# An antibody Fv against a cupin from Thioflexithrix psekupsensis

A phenylalanine sits in the middle of this site, flanked by an aspartate and a tryptophan in a proline-rich loop. The loop and its neighbouring strands belong to the target, a cupin from Thioflexithrix psekupsensis. Every structure and outcome here is a computed prediction, and none has been measured.

Target sequence: MLLVKGNLFDTPSIPSASEHFEVLLQESGGQIERIISHHYASPPDFWYDSPQSEWVVLLRGQAALEFTDNTNTETILLNSGDYCRIAPRQRHRIAWTAENTLWLAVHFAESSPCD

Starting Fv: VH: QVQLQESGAELVRPGASVKLSCKASGYTFTSYRINWVKQRPGQGLEWIGNINPKNGKTNYNQKFKDKATLTVDKSSNTAYIQLSSPTSEDSAVYYCTRLANSIIYWGQGTTLTVSA VL: DIQLTQSPALMSASPGEKVTMTCSASSSVKVLYWYQQKPRSSPKPWIYLGSNLQSGVPARFSGSGSGTSYSLTISSMEAEDAATYYCQQLGKYYWTFGGGTKLELK

The two are predicted to dock like this:
Amino acid sequence: MLLVKGNLFDTPSIPSASEHFEVLLQESGGQIERIISHHYASPPDFWYDSPQSEWVVLLRGQAALEFTDNTNTETILLNSGDYCRIAPRQRHRIAWTAENTLWLAVHFAESSPCD
Amino acid sequence: QVQLQESGAELVRPGASVKLSCKASGYTFTSYRINWVKQRPGQGLEWIGNINPKNGKTNYNQKFKDKATLTVDKSSNTAYIQLSSPTSEDSAVYYCTRLANSIIYWGQGTTLTVSA
Amino acid sequence: DIQLTQSPALMSASPGEKVTMTCSASSSVKVLYWYQQKPRSSPKPWIYLGSNLQSGVPARFSGSGSGTSYSLTISSMEAEDAATYYCQQLGKYYWTFGGGTKLELK
Repeated sequence: MLLVKGNLFDTPSIPSASEHFEVLLQESGGQIERIISHHYASPPDFWYDSPQSEWVVLLRGQAALEFTDNTNTETILLNSGDYCRIAPRQRHRIAWTAENTLWLAVHFAESSPCD
Repeated sequence: QVQLQESGAELVRPGASVKLSCKASGYTFTSYRINWVKQRPGQGLEWIGNINPKNGKTNYNQKFKDKATLTVDKSSNTAYIQLSSPTSEDSAVYYCTRLANSIIYWGQGTTLTVSA
Repeated sequence: DIQLTQSPALMSASPGEKVTMTCSASSSVKVLYWYQQKPRSSPKPWIYLGSNLQSGVPARFSGSGSGTSYSLTISSMEAEDAATYYCQQLGKYYWTFGGGTKLELK
């Protein structure tokens, strides 16, 4: 039997102010990806607005996520071990990350808008 | 409804400075940056730079830093691009754009022709 | 600076054919857009974040990919799909466009 094993902490070097995305698993029900961020922020005026729901955990480093509903904007600080759930169509962006920040993100296919 | 209304087509002689305008409506002008994009005939799209209307701060593509000057007039909700010492290489359609969240709005474009 | 390379530069397809074009980035990107442009018209946003269709885009269009490799697919070519398609990335400091793929009706 062939065993498939990896280590999320075996990470490539990346340039400052950048991110690196690696799809670890892609199935019809969703996607798992590893994200490496190094002093990164989302583009000015940009907010993610995805129909998929997402669960994301910060495994190393530190980051701030911003969330908005067009009325209020909230910032959430994440340290190692912190996770958050991002609802479908929930606008969010990366305000900043520390050096050598490691994330694991799980995307779920679709969710009912009435949830 | 968001609109970016650009100025009409321009025909200029080489070396004669030209200023193109982009009048914004349907949103709070100072809330989002204006980006400018160049497209020469039959060619692709090139990002020129952006300007933050709130404070006038700019970022330029290095290729255009000595060619283009971006400004705004908050009282008229209008963004401007000025092209110094135009040559035939500056003959193109110039678009103003506005990114808000995940949506990018485009003006209709202004055709600039620099006659030889 | 991140460079985007689109392939092929020019292609043609008959009605009903499946069409696939690619956008390769010099380093990993996430905020990637596709545009459709017809002659004498401004670029129209078509796909955002690599795979999400803009409002009004026909369901025969799809986007896929992540990181350094993205593609746009038309499941069944229609005459109105003849256009030039551009990819674009939004970075922390700047925007980058690909060189375009011109799709002609055969």

Numbering runs sequentially along each chain. Binder residues carry a VH or VL label, and unlabelled ones belong to the target.

In the starting model, VL V31, VL Y33, VL L49 and VH L99 gather around that phenylalanine, F46. Next door, D45 pairs with VH R33, while CDR-H3 makes backbone hydrogen bonds to D45 and W47. CDR-L1 reaches across to the strand residues H20, F21 and E33.

## Trial 1: VL K30→R

Against the starting design, the VL K30→R variant wins on predicted affinity. The CDR-L1 lysine lies against F21 and Y48 and forms a salt bridge with E33, and arginine keeps the same partners. Its flat guanidinium may suit the aromatic rings and the carboxylate better, though the contacts alone don't explain the gain. This becomes the best design so far.

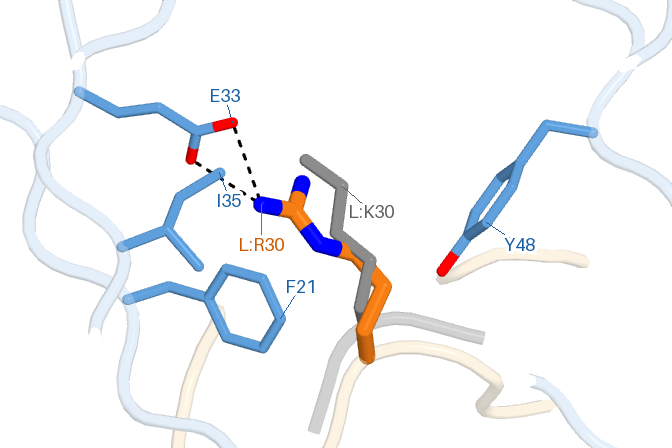
VL K30→R beside F21, E33, I35 and Y48, with the old side chain gray, the new one orange and target residues blue. Only one of the repeated predictions is pictured each time, with dashes for its possible hydrogen bonds; the discussion ignores those that don't recur across predictions.

## Trial 2: VH R33→G, VH L99→Y, VL Y33→R, VL K92→E

This variant is compared with the best design so far, and its predicted binding is far worse. The model finds no reliable way to seat it. Glycine removes the salt bridge to D45, two side chains touching F46 are replaced, and the charge reverses where VL K92 bonded to the H39 backbone. Any of these could be responsible, and all are dropped.

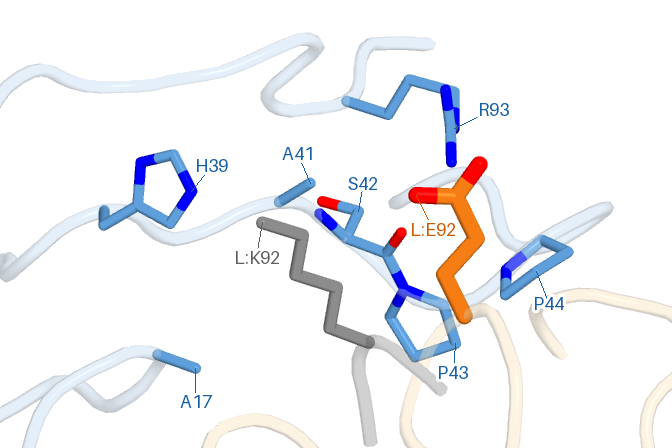
VL K92→E, with the variant laid onto the earlier design's pose, near H39, A41, P43 and P44.

## Trial 3: VH Y32→F, VH R33→F, VH S102→L, VL G91→L

Together these changes appear highly detrimental to predicted binding, and the pose shifts. VH F32 still rests on D45, and the new leucines find contacts, VH L102 with F46 and VL L91 with Y40. VH F33 keeps the arginine's contact with P44 and its hydrogen bond involving backbone, but cannot form the salt bridge to D45. That loss is a plausible cause, though it isn't isolated.

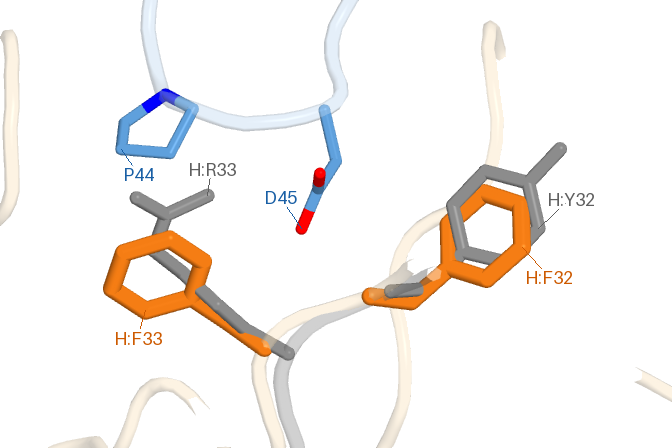
VH R33→F and VH Y32→F with P44 and D45.

## Trial 4: VL R30→W

Checked in silico, VL R30→W looks like a large downgrade, with no dependable pose. Tryptophan might seem a natural partner for F21 and Y48, but it is rigid and cannot pair with E33. I infer that this spot prefers a slender, positively charged side chain, so arginine stays.

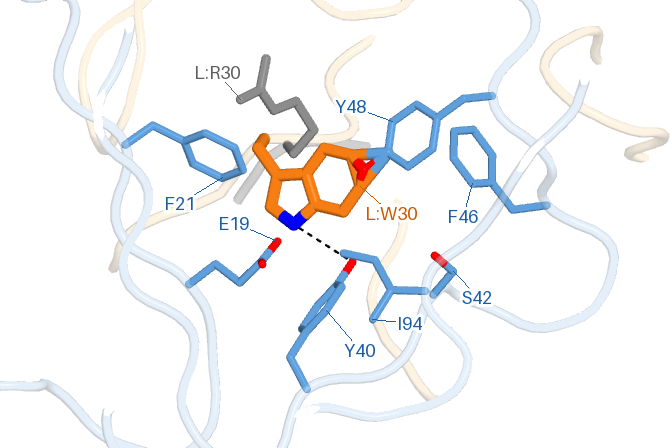
VL R30→W among E19, F21, Y40, F46 and Y48.

## Trial 5: VH N101→V, VL R30→Y, VL L49→I, VL G91→N

If these changes are introduced, the predicted verdict is severe impairment. No convincing complex emerges, so I can only reason from the old contacts. Tyrosine gives up the charge facing E33, and β-branched residues arrive where VH N101 bonds to the target backbone and where VL L49 covers F46 and Y48. VL G91 only grazed P43 and P44. The blame can't be divided.

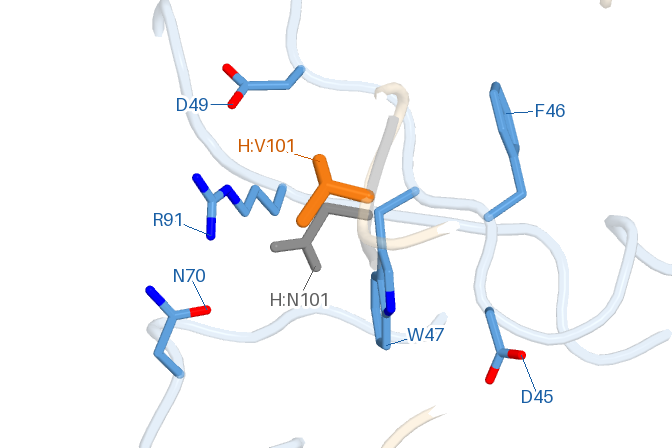
VH N101→V near D45, F46, W47, N70 and R91.

## Trial 6: VH R33→K

In the model, VH R33→K badly underperforms the best design so far, and its placement becomes uncertain. The CDR-H1 arginine lies against P44 and engages D45 through both a salt bridge and a hydrogen bond involving backbone. Lysine keeps the charge, so charge alone seems insufficient. The reach and multiple hydrogen-bond donors of arginine probably matter.

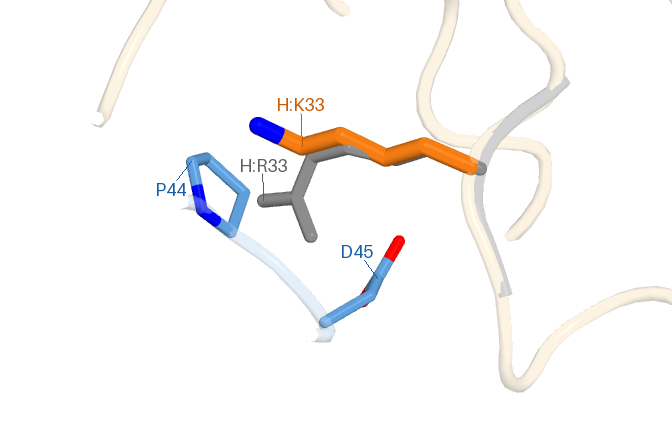
VH R33→K, with the variant laid onto the earlier design's pose, beside P44 and D45.

## Trial 7: VH L99→I, VL S28→G, VL L90→P, VL G91→A

Against the best design so far, this variant loses heavily on predicted affinity and has no trustworthy pose. The changes reshape side chains that touched D45 and F46 (VH L99), H20 (VL S28) and P43 (VL L90). Proline followed by alanine could also alter the CDR-L3 backbone, but no single cause stands out.

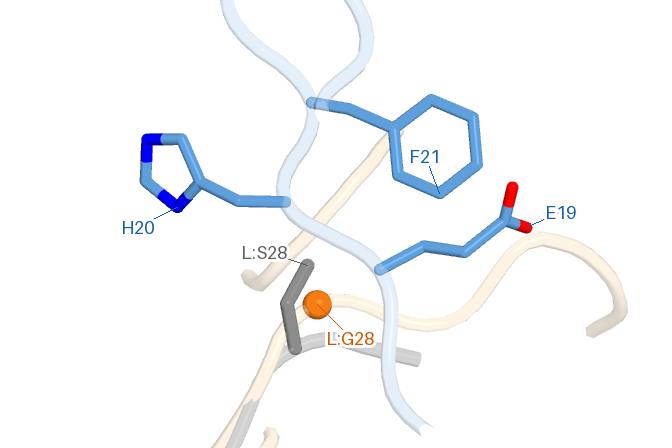
VL S28→G beside E19, H20 and F21.

## Trial 8: VH A100→V, VL S27→D, VL L90→V, VL K92→P

Compared with the best design so far, this variant's modelled binding is worse. VL V90 still meets P43, while VH V100 only brushes D45 and VL D27 only brushes P15. VL P92 loses the lysine's hydrogen bond to the H39 backbone and sits loosely by A41, P43 and P44. Little is gained in exchange, though the cost can't be assigned to one change.

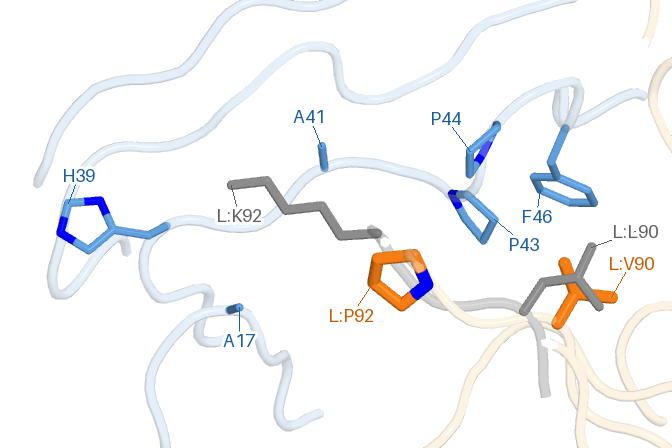
VL K92→P and VL L90→V near H39, A41, P43, P44 and F46.

## Trial 9: VL L90→E

VL L90→E appears strongly detrimental to binding in the model, which can no longer place the Fv with confidence. The CDR-L3 leucine rests on the nonpolar ring of P43. A carboxylate there would probably lose water without gaining a partner, so leucine stays.

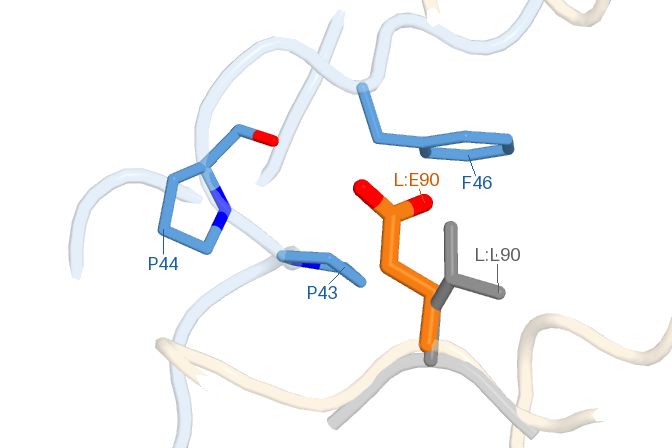
VL L90→E, with the variant laid onto the earlier design's pose, beside P43, P44 and F46.

## Trial 10: VH Y32→F, VH N101→E, VL S28→N, VL R30→W

Checked computationally, this combination looks like a major downgrade, and its binding mode is unresolved. It includes VL R30→W, which removes the charge facing E33 and was very damaging alone. That may be explanation enough, so we learn little about the other changes, at positions facing D45, W47 and H20.

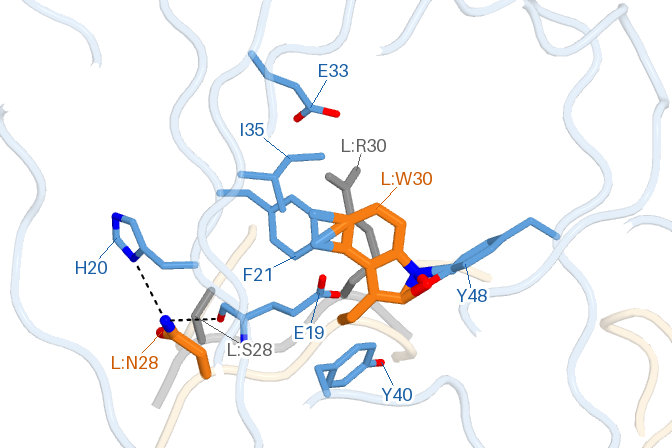
VL R30→W and VL S28→N near H20, F21, E33, Y40 and Y48.

## Trial 11: VL S28→Q

If VL S28→Q is introduced, the prediction for binding is improvement. In the best design so far, the serine simply touches H20. Glutamine lies against both H20 and F21, and hydrogen-bonds to H20 and to the F21 backbone. Its extra length seems to bring a polar amide within easy reach of this strand. The change is carried forward alongside VL R30.

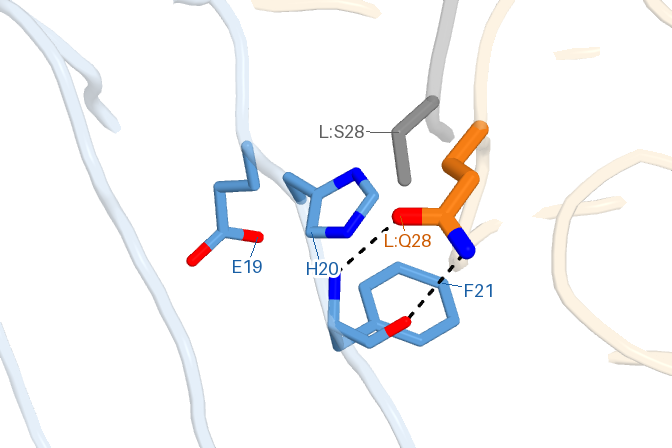
VL S28→Q with E19, H20 and F21.

## Trial 12: VH S31→R, VL Q28→W, VL V31→L, VL L49→F

This variant is predicted to fall far short of the best design so far. VL W28 still touches H20 but loses the glutamine's hydrogen bonds and its contact with F21. The larger VL L31 and VL F49 keep their old partners, including F46 and Y48, and VH R31 merely skims D45 and N70.

Elsewhere, VH N101 gains contact with R91, while VL K92 loses its bond to H39 and VL Y93 leaves A17, where it had settled. Added bulk may be nudging CDR-L3 away.

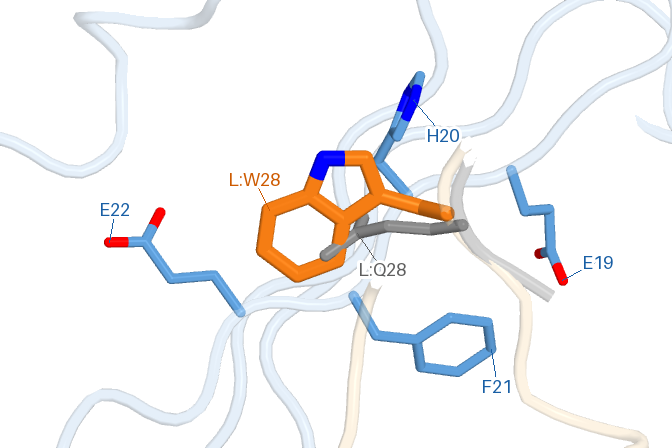
VL Q28→W beside E19, H20, F21 and E22.

## Trial 13: VL V31→F

Against the best design so far, VL V31→F loses by a wide margin on predicted affinity. Phenylalanine meets the same P43, F46 and Y48 as valine. CDR-H3 picks up contacts with R91 and F46, but VL K92 comes off A41 and VL Y93 off A17. The valine probably fills its niche already, and a ring may fit only by disturbing the surrounding interface.

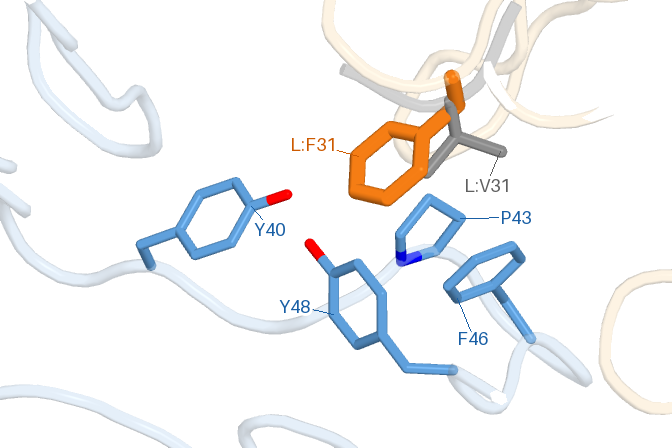
VL V31→F among Y40, P43, F46 and Y48.

## Trial 14: VH N101→F

Set beside the best design so far, VH N101→F is computed to bind worse. The backbone hydrogen bonds to D45 and W47 survive, and the ring extends the packing from W47 to N70 and R91. VL Y48 also gains a bond to the D49 backbone, while VL Y93 loses A17. More contact doesn't help here, and the contacts offer no clear reason why.

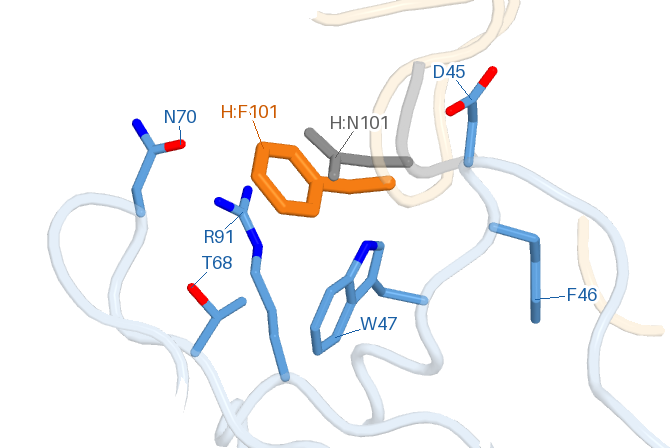
VH N101→F with D45, W47, T68, N70 and R91.

## Trial 15: VH N101→W

VH N101→W appears detrimental to predicted binding. Tryptophan preserves the backbone bonds and spreads over W47, T68 and R91. No lost contact accounts for the result, but a large ring alone seems insufficient on this partly polar patch. Asparagine is retained.

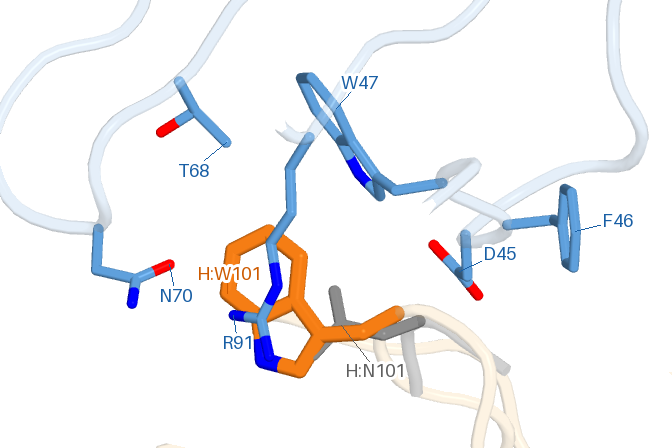
VH N101→W with D45, W47, T68, N70 and R91.

## Trial 16: VH A100→G

In silico, VH A100→G looks like a downgrade. Both residues hardly reach D45, so direct contacts don't explain it. Glycine may loosen CDR-H3 just beside the backbone bonds made by VH N101. Alanine stays.

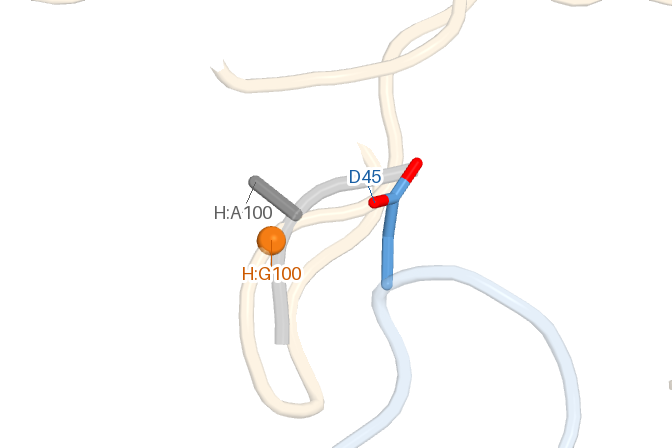
VH A100→G beside D45.

## Trial 17: VH N101→Y, VH S102→T, VL N52→R, VL K92→P

With these changes introduced, the predicted verdict is improvement. VH Y101 keeps the backbone bonds and lies against W47 and R91, and VH T102 turns a glancing contact with F46 into packing. In CDR-L2, VL R52 hydrogen-bonds to S50 and rests on S50 and P51, where asparagine had no stable contact. VL P92 gives up A17 and the H39 bond but stays on Y40 and A41.

All are carried forward, and none can claim the credit alone. Other aromatics at VH 101 fared worse and VL P92 appeared in a losing combination, so either may be a passenger.

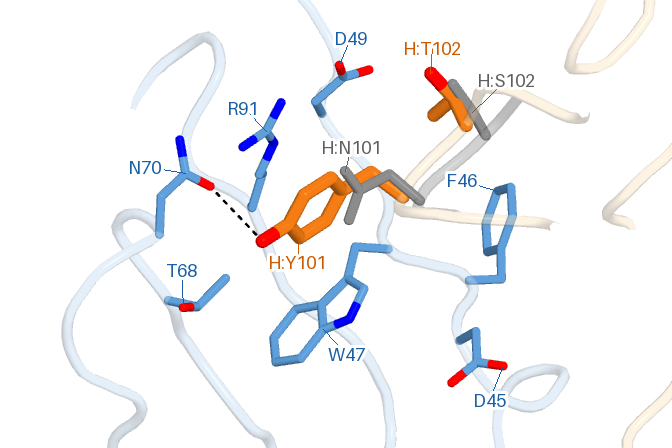
VH N101→Y and VH S102→T near D45, F46, W47, N70 and R91.

## Trial 18: VH Y101→L

In the model, VH Y101→L underperforms the best design so far. Leucine keeps the backbone bonds and the contacts with W47 and R91, yet the salt bridge from VH R33 to D45 disappears. This side chain may therefore influence how the neighbouring loop sits. Tyrosine is kept.

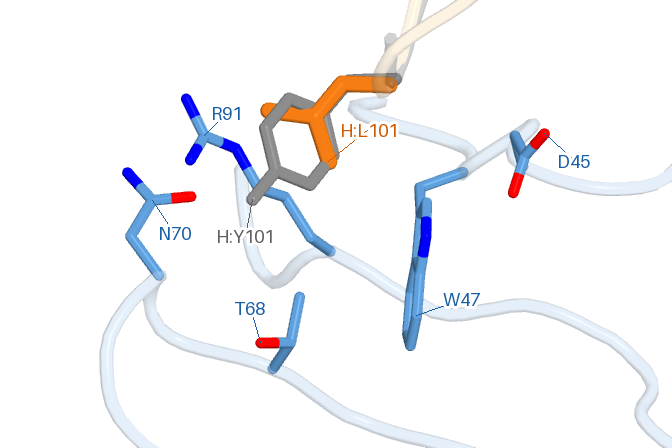
VH Y101→L with D45, W47, T68, N70 and R91.

## The resulting design

The best design overall comes from trial 17. It carries VH N101→Y, VH S102→T, VL S28→Q, VL K30→R, VL N52→R and VL K92→P. Its predicted binding is far better than the starting design's, and its interface is modelled with confidence.

Final Fv: VH: QVQLQESGAELVRPGASVKLSCKASGYTFTSYRINWVKQRPGQGLEWIGNINPKNGKTNYNQKFKDKATLTVDKSSNTAYIQLSSPTSEDSAVYYCTRLAYTIIYWGQGTTLTVSA VL: DIQLTQSPALMSASPGEKVTMTCSASSQVRVLYWYQQKPRSSPKPWIYLGSRLQSGVPARFSGSGSGTSYSLTISSMEAEDAATYYCQQLGPYYWTFGGGTKLELK

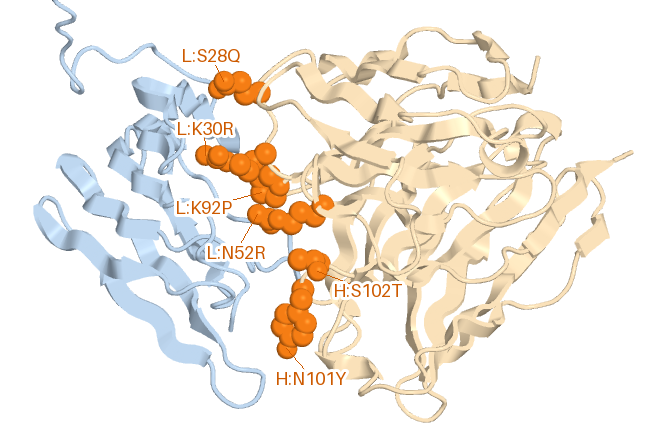
The whole final complex, with the target pale blue, the binder pale orange and side chains that differ from the start as orange spheres.

## What this target wants

The predictions favor a snug nonpolar fit around P43, F46 and Y48, with polar anchors on either side. In the centre, that means a compact valine at VL 31 and leucine at VL 90, supported by VL Y33, VL L49 and VH L99. The anchors are arginine at VH 33 for D45, arginine at VL 30 for E33 and its aromatic neighbours, and glutamine at VL 28 for H20 and the F21 backbone.

In CDR-H3, the models favor alanine over glycine at VH 100 and retain the backbone bonds from VH 101 to D45 and W47. Tyrosine beats leucine at VH 101 in the final setting, but its advantage over asparagine is not isolated. VH T102, VL R52 and VL P92 are supported only as part of that same group.

The predictions argue against lysine at VH 33, an acid against P43, bulky rings at VL 30 or VL 31, and phenylalanine or tryptophan in place of VH N101. Here they favor side chains that match their partners in size and chemistry over ones that merely touch more of the target.